# Substitutions in a minibinder against actin-related protein 2/3 complex subunit 5

The target, actin-related protein 2/3 complex subunit 5: SCKDVILLIEEIENLTGFDKGKAPSKEKEASFRGRWNMMAALQAALKNPPINTKNQAVKDRAESIVLKVLISFKANDIEKAVQSLDKNGVDLLMKYIYKGFESPSDNSSAVLLQWHEKALAAGGVGSIVRVLTARKTV

The starting minibinder, 66 residues long: SKEEKKREYEEIADEAIKKLKESVKTYAKNSDLSEEKKKEIYKQADKVAKLIEKVKEKELKKIENQ

Modelled complex:
């Protein structure tokens, strides 16, 4: 739940070293930290997907974490986040978007469509085909 | 505006479905895949297109009720 997302964010903040800066201005740090933390959270959540396991509970937990990260982005930040991903990252993002379409909520429907638009622009036709033909799934 | 938001999400969803179907057709036409595998890819694409339609409809209803 909320504690799982908080723990993920805290782990990513520790990995990025953002808090090790110690004394930046509070207003600029808060704005920068929020945007940087969400981008780092996305990349960390996409780094080691559970595609080699058959444990459905692990896959469902990973999906839940990724969706929570996606929902937390402001619309204006989505394009930059997608552009920061490499080709494999965009394909993995697309897989999670399509999985999220299976169970959309009031909080996720608009955001998933916006993510899909930017991911499609970045990955193109090839990304769609690779996602639909992939032997291993998220 | 409400109408502008609805048009935006309609366009995003409709373009996604169009690109999905076009991509699958092009891939199947240019592939050496068996007819059985082509049918499976078309089935998966149709499933995804229907999911996008449902997400579109859900978002349009949400906007209409704002």
């Amino acid at each position: 739940s909320c504690k799982d997302v908080i723990l993920l964010i805290e782990e990513i903040e520790n990995l990025t070293g953002f808090d090790k800066g110690k004394a930046p201005s509070k207003e600029k740090e808060a704005s920068f930290r929020g945007r940087w933390n969400m981008m780092a959270a996305l990349q960390a959540a996409l780094k080691n997907p559970p595609i080699n396991t058959k444990n459905q509970a692990v896959k469902d937990r990973a999906e839940s974490i990724v969706l929570k990260v996606l929902i937390s982005f402001k619309a204006n930040d989505i394009e930059k986040a997608v552009q920061s991903l490499d080709k494999n990252g965009v394909d993995l993002l697309m897989k999670y978007i399509y999985k999220g379409f299976e169970s959309p909520s009031d909080n996720s429907s608009a955001v998933l469509l916006q993510w899909h638009e930017k991911a499609l622009a970045a990955g193109g036709v090839g990304s769609i085909v690779r996602v639909l033909t992939a032997r291993k799934t998220v | 505006s409400k109408e502008e938001k609805k048009r935006e999400y309609e366009e995003i969803a409709d373009e996604a479905i169009k690109k999905l179907k076009e991509s699958v057709k092009t891939y199947a036409k240019n592939s050496d895949l068996s007819e059985e595998k082509k049918k499976e890819i078309y089935k998966q694409a149709d499933k995804v297109a229907k999911l996008i339609e449902k997400v579109k409809e859900k978002e349009l209803k949400k906007i209409e009720n704002q």

The site is a mostly helical surface running from target Tyr98 to Thr133. It offers hydrophobic side chains, including Phe101, Leu113, Leu120, Ile128 and Leu132, and a loop containing Pro104, Ser105 and Asp106. The binder meets it with two helices. Residues numbered up to 66 below are the binder's, and those from 98 upward are the target's.

Every structure and outcome here is computed, and none comes from a binding measurement. Each trial alters the reference, meaning the best design so far, and is compared with it. The starting design is the first reference.

1. What does Ala16Glu, in the binder's first helix, do to the design? It ranks lower. Ala16 only grazes target His116 and Leu120, and with glutamate the binder cannot be placed reliably. A likely reason is that a longer, charged side chain fits poorly in a small space beside a leucine.

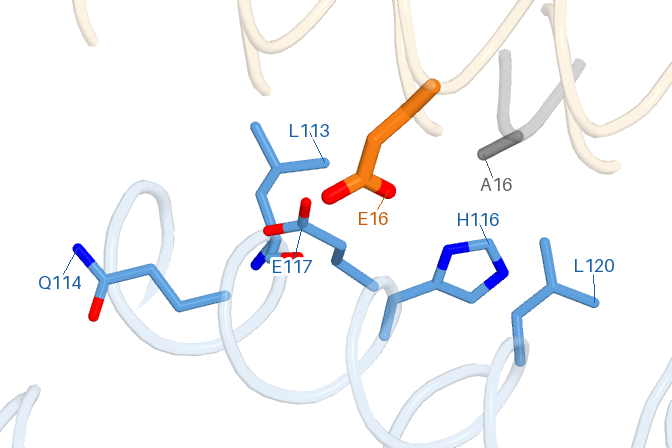
Ala16Glu is shown with target Leu113, His116, Glu117 and Leu120, with the old side chain in gray, the new one in orange and the target's residues in blue. Each close-up shows one of several predicted models, with close polar atoms joined by dashes; the text counts only contacts that most of the models share.

2. How does Ile52Glu, in the second helix, fare? It is predicted to be deleterious. Ile52 rests against target Phe101, whereas the variant has no dependable binding geometry. Burying a carboxylate against an aromatic ring probably costs hydration while giving up a hydrophobic contact.

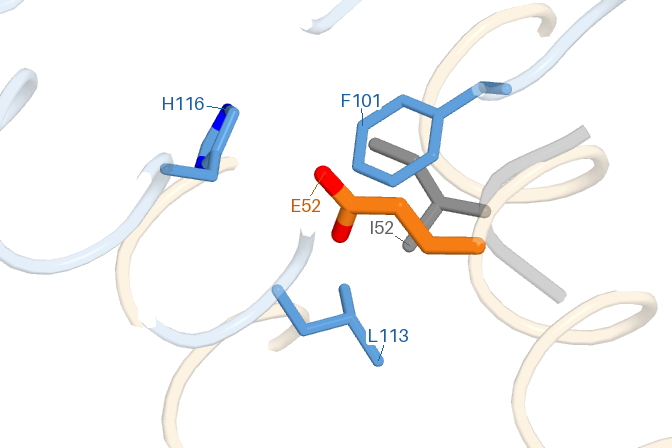
Ile52Glu is shown with target Phe101, Leu113 and His116.

3. Does Ile12Leu, in the first helix, change the ranking? The variant ranks lower. Ile12 lies against target Leu113 and Glu117, and the leucine's contacts are uncertain. Since the two side chains are isomers of similar hydrophobicity, the result suggests that the position of the branch matters here.

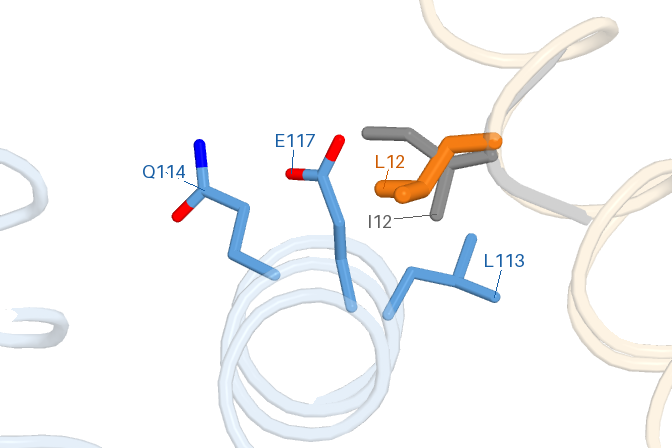
Ile12Leu, laid onto the reference pose, is shown with target Leu113, Gln114 and Glu117.

4. What follows from Glu59Asp, late in the second helix? The variant is expected to be a weaker binder. Glu59 hydrogen-bonds to target Ser109 and touches Ala110, but no trustworthy complex emerges with aspartate. The charge is unchanged, so the side chain, one methylene shorter, may simply fail to reach the serine.

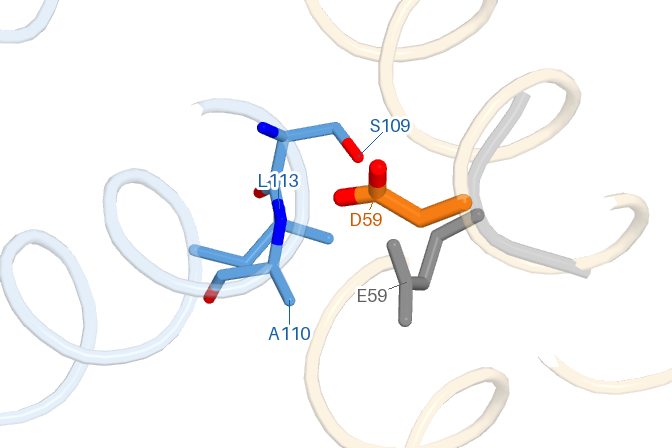
Glu59Asp, superimposed on the reference pose, appears with target Ser109, Ala110 and Leu113.

5. How do Ala16Thr and Leu20Val, a turn apart in the first helix, fare together? The pair ranks lower. In the reference, Ala16 brushes target His116 and Leu120 while Leu20 meets Leu132, and the variant's placement is unclear. Threonine may crowd the first spot, or valine may fall short at the second, but this trial cannot separate the two effects.

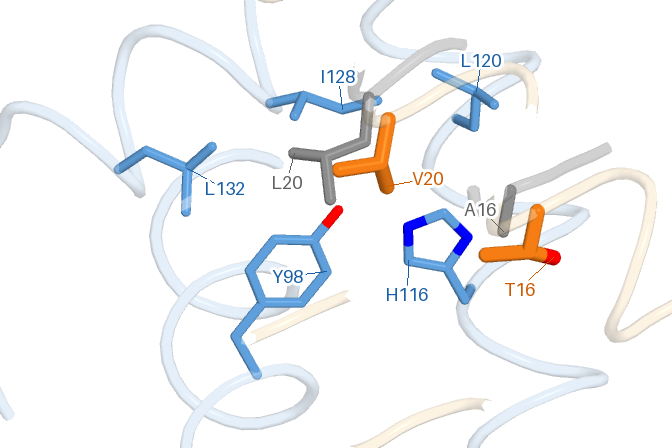
Ala16Thr and Leu20Val are shown with target Tyr98, His116, Leu120, Ile128 and Leu132.

6. What is the effect of Ala16Val alone? It is predicted to be deleterious. Alanine's light contact with target His116 and Leu120 gives way to an uncertain binding mode. Valine is nonpolar, so charge cannot explain every loss at this position. Added bulk, or the loss of alanine's strong helix preference, fits better.

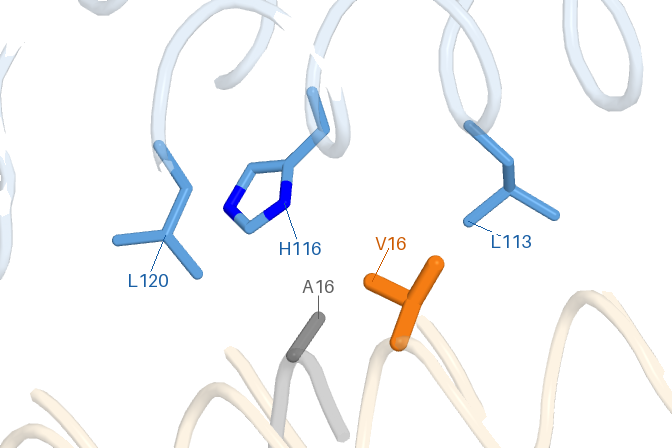
Ala16Val is shown with target Leu113, His116 and Leu120.

7. Where do Leu51Tyr and Glu59Tyr, both in the second helix, leave the design? It ranks below the reference. Leu51 sits against target Phe101 and Glu102, and Glu59 bonds to Ser109. Neither tyrosine can be located with confidence. Either ring might be too bulky for the contact it replaces, though the loss cannot be assigned to one of them.

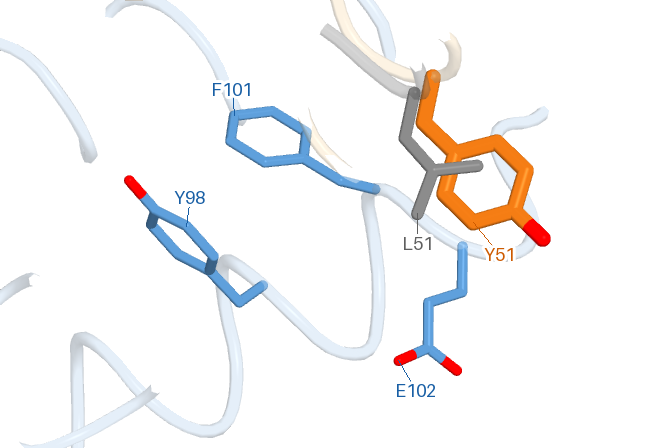
Leu51Tyr is shown with target Tyr98, Phe101 and Glu102.

8. What happens with Leu51Phe and Lys56Ile, on the same helix? The variant is expected to be a weaker binder. Leu51 touches target Phe101 and Glu102, Lys56 has no consistent partner, and the new contacts are unresolved. Both trials with a ring at position 51 lose ground, which hints that leucine fits better, but each includes a second substitution that could be responsible.

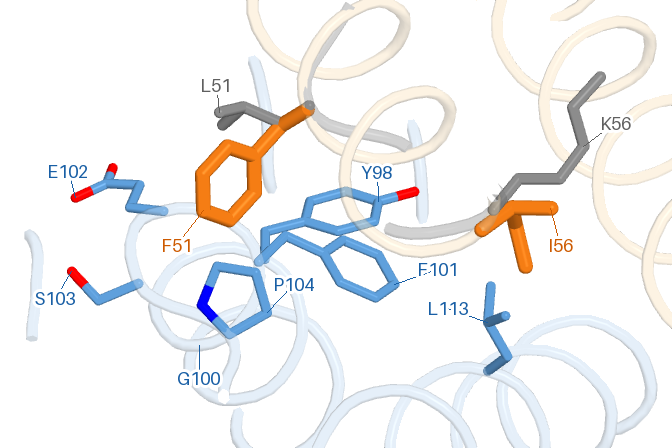
Leu51Phe and Lys56Ile, laid onto the reference pose, appear with target Tyr98, Phe101, Glu102, Pro104 and Leu113.

9. How does Ala16Lys compare with the reference? It ranks lower. The model gives no firm position for lysine, where alanine just reaches target His116 and Leu120. Acidic, nonpolar and basic replacements have now each lost on their own, so this position seems to call for a small residue.

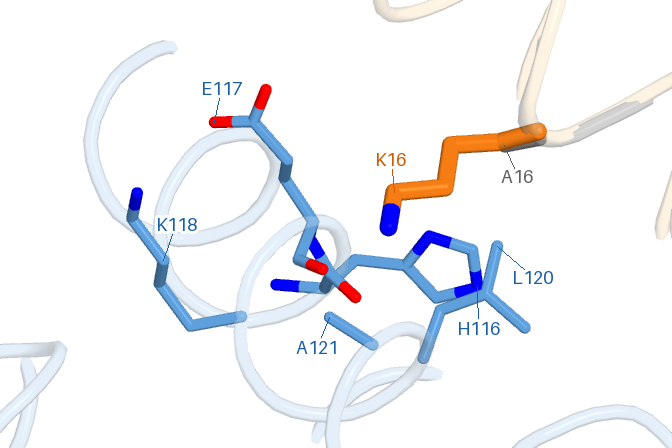
Ala16Lys, superimposed on the reference pose, appears with target His116, Glu117, Leu120 and Ala121.

10. What does Ile41Trp, early in the second helix, bring? It is predicted to be deleterious. Ile41 leans on target Thr133 at one end of the site, and the tryptophan variant finds no convincing fit. A broad, rigid indole may be unable to reproduce the contact of a compact aliphatic side chain.

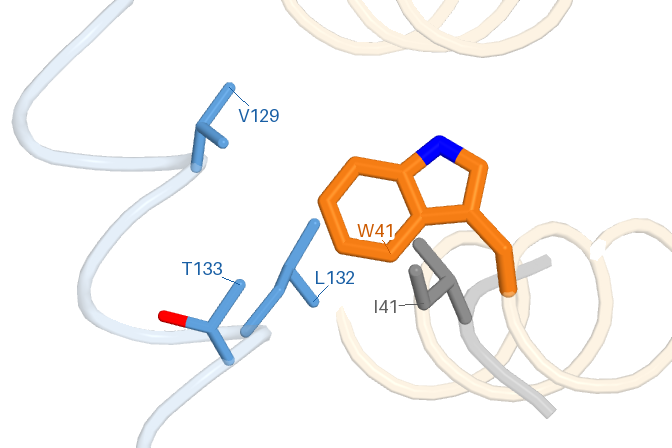
Ile41Trp is shown with target Val129, Leu132 and Thr133.

11. Does Ile52Met help or hurt? The variant is expected to be a weaker binder. Whether methionine keeps isoleucine's contact with target Phe101 is unknown, because the modelled complex is unreliable. Together with the glutamate result, this suggests that the position needs isoleucine's branched, less flexible shape as well as its hydrophobicity.

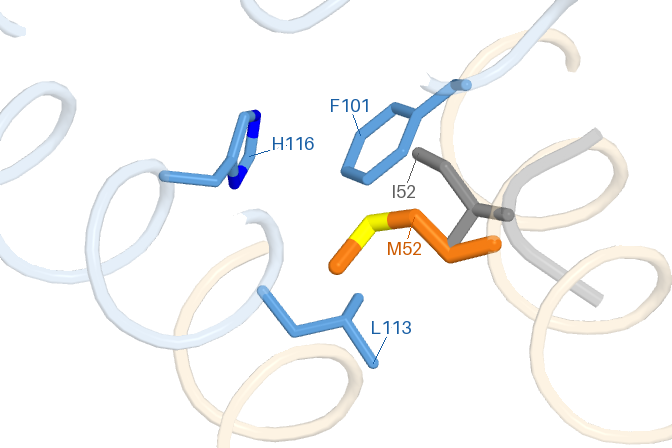
Ile52Met is shown with target Phe101, Leu113 and His116.

12. How does the design respond to Val55Gln, in the second helix? It ranks lower. Val55 nestles among target Phe101, Pro104, Ser109 and Leu113, and no clear arrangement is predicted with glutamine. A longer side chain ending in a polar amide is probably a poor match for this snug, largely nonpolar hollow.

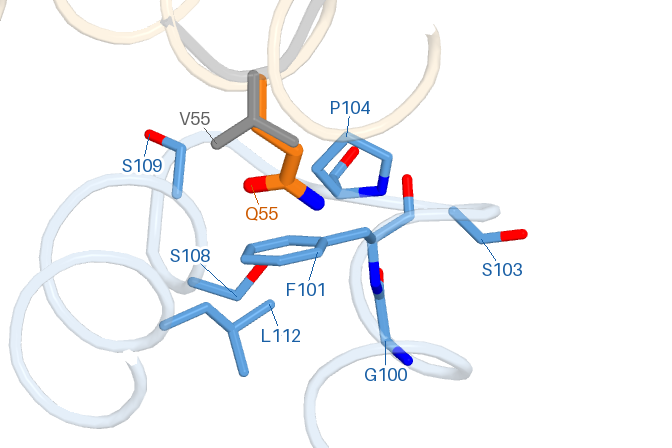
Val55Gln, laid onto the reference pose, appears with target Phe101, Pro104, Ser109 and Leu112.

13. What comes of Ile41Tyr? It is predicted to be deleterious. Isoleucine's contact with target Thr133 has no dependable counterpart in the variant. Tyrosine and tryptophan give the same kind of result, which suggests that large aromatic side chains do not suit this end of the interface.

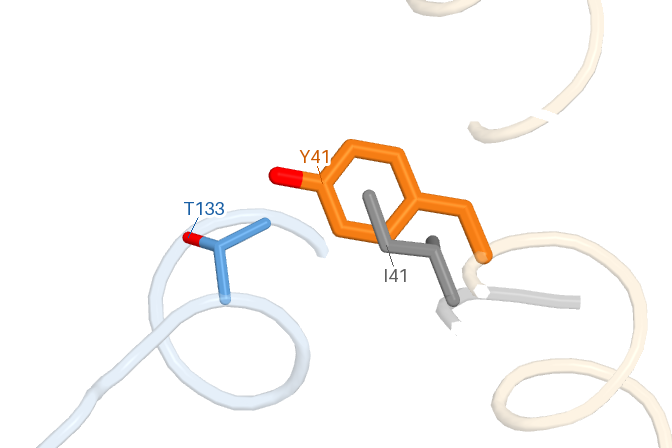
Ile41Tyr is shown with target Thr133.

14. How does Tyr9Asp, early in the first helix, fare? The variant ranks lower, so the starting design is still the reference. Tyr9 covers target Ala110 and Gln114 and hydrogen-bonds to the latter. Aspartate's position is uncertain, but it probably lacks both the surface for that packing and the reach for that bond.

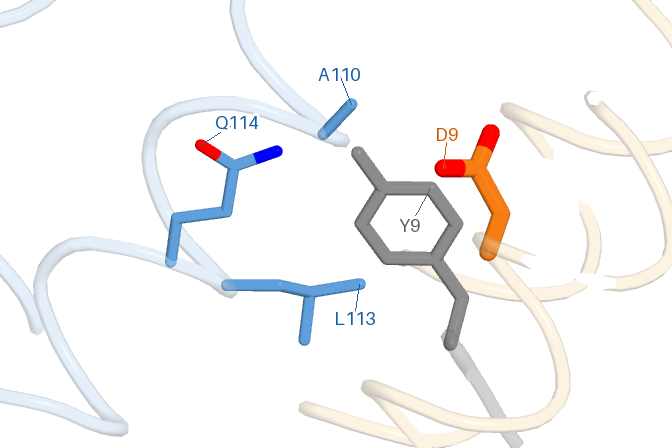
Tyr9Asp is shown with target Ala110, Leu113 and Gln114.

15. What does Lys58Trp, late in the second helix, do to the design? It ranks far higher and becomes the reference. Lys58 lies along target Pro104, Ser105 and Asp106, forming a salt bridge with the aspartate. Trp58 keeps the packing against Pro104 and Ser105, extends it to Ser109, and hydrogen-bonds to Asp106. Nearby, binder Lys54 gains a contact with Pro104 and a hydrogen bond to the backbone of Glu102. Indole offers a flat face, well suited to proline, together with a hydrogen-bond donor, and this combination plausibly outweighs the lost salt bridge.

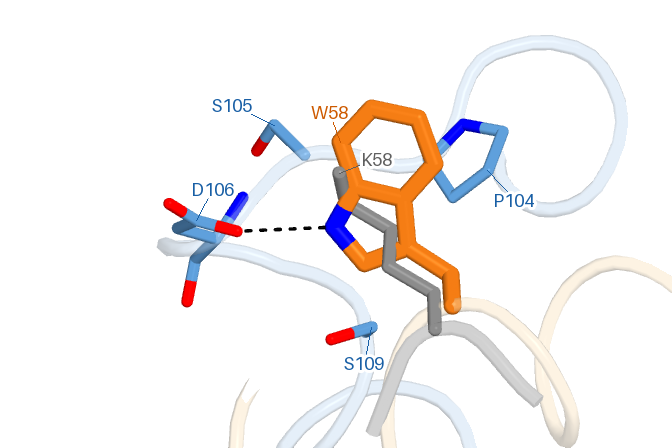
Lys58Trp is shown with target Pro104, Ser105, Asp106 and Ser109.

16. What is the effect of Trp58Asn on this new reference? The variant is expected to be a much weaker binder, and Trp58 stays. Tryptophan spans target Pro104, Ser105 and Ser109 while bonding to Asp106, whereas the asparagine variant has no well-defined placement. Asparagine can also donate a hydrogen bond, so its poor showing, like the lower rank with lysine, points to the value of the ring's broad surface.

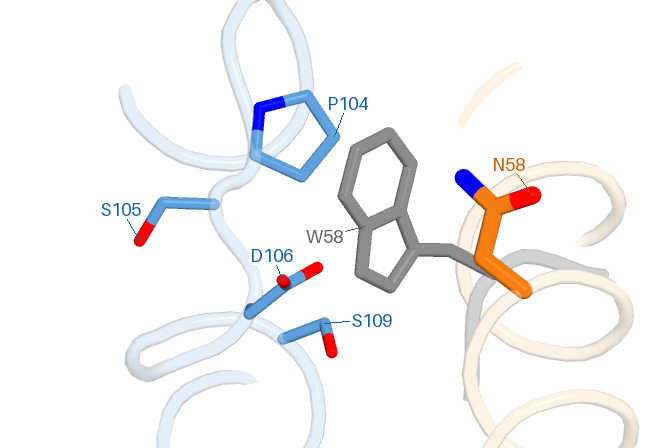
Trp58Asn is shown with target Pro104, Ser105, Asp106 and Ser109.

17. How do Glu15Met and Ala16Val, neighbors in the first helix, fare together? The pair ranks far lower and is not kept. Glu15 has no lasting contact with the target, Ala16 skims His116 and Leu120, and the variant's contacts cannot be read reliably. Valine is a reasonable suspect because it loses alone in trial 6, but methionine's share is unknown, and the comparison is now with a higher-ranking reference.

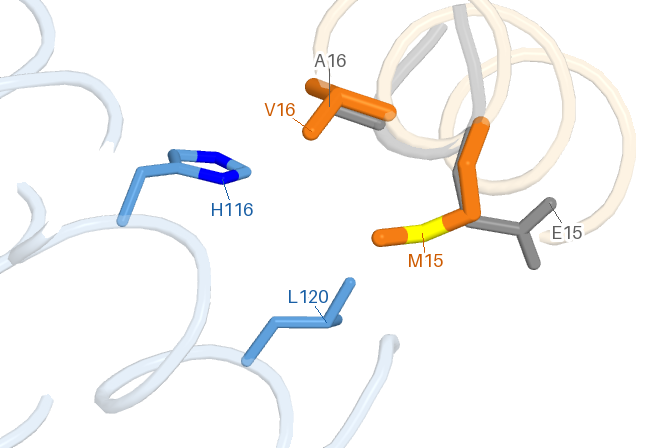
Glu15Met and Ala16Val are shown with target His116 and Leu120.

18. What happens with Lys19Tyr and Leu20Val, also neighbors in the first helix? The pair is predicted to be beneficial, and both are carried forward. Lys19 touches target Leu120, while Tyr19 keeps that contact and spreads onto Gly124 and Ile128. Position 20 trades leucine's packing against Leu132 for valine's glancing contacts with Tyr98, Leu120, Ile128 and Leu132. Elsewhere, binder Gln44 now meets Leu132, and binder Ile52 meets His116. The tyrosine ring may fill the space over a glycine, which has no side chain. Neither substitution is tested alone, however, so the gain belongs to the pair.

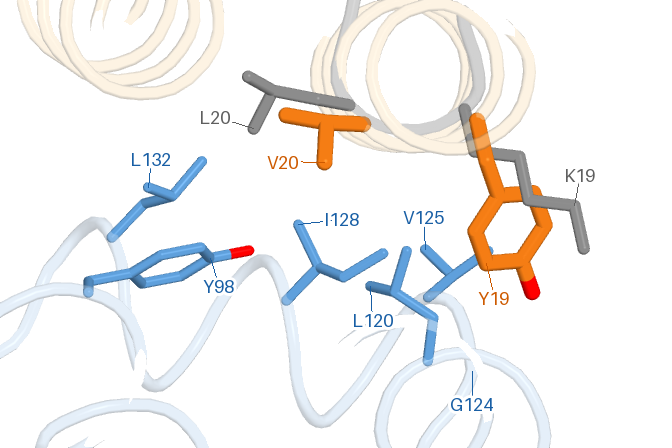
Lys19Tyr and Leu20Val are shown with target Tyr98, Leu120, Gly124, Val125, Ile128 and Leu132.

The best design overall carries Lys19Tyr, Leu20Val and Lys58Trp. It ranks far higher than the starting design, and its interface is predicted with confidence.

Its sequence: SKEEKKREYEEIADEAIKYVKESVKTYAKNSDLSEEKKKEIYKQADKVAKLIEKVKEWELKKIENQ

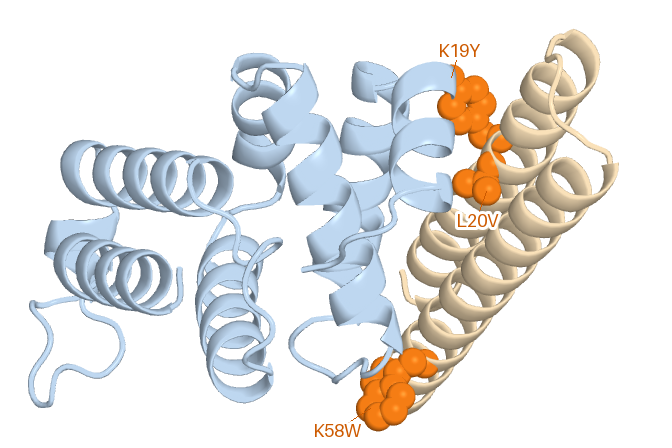
The whole final complex is shown with the target in pale blue, the binder in pale orange and the side chains that differ from the start as orange spheres.

What does this target want from a binder? At the loop from target Pro104 to Asp106, the predictions favor a large aromatic side chain that can also donate a hydrogen bond, with tryptophan at binder position 58 far ahead of lysine or asparagine. Long polar side chains surround it: Lys54 and Lys62 bond to the target backbone at Glu102 and Asp106, respectively, and Glu59 bonds to Ser109 and the backbone of Ala110.

In the middle of the site, the predictions favor branched aliphatic residues. Binder Leu51, Ile52 and Val55 gather around target Phe101, Val48 meets Tyr98 and Leu132, and Ile12 lies on Leu113 and Glu117. Along the first helix, the best model has tyrosine at position 9, bonded to target Gln114, and alanine at position 16. Tyrosine at position 19, accompanied by Val20, covers Leu120, Gly124 and Ile128. Binder Ser23, Tyr27, Ile41 and Gln44 complete the interface from target Val125 to Thr133.

The predictions argue against enlarging Ala16, placing large rings at position 41, putting polar side chains at 52 or 55, and shortening Tyr9 or Glu59 to aspartate. Rings at position 51 are also doubtful, though tried only in pairs. Even Ile12Leu and Ile52Met rank lower, so the favored side chains appear to match this surface in shape as well as in chemistry.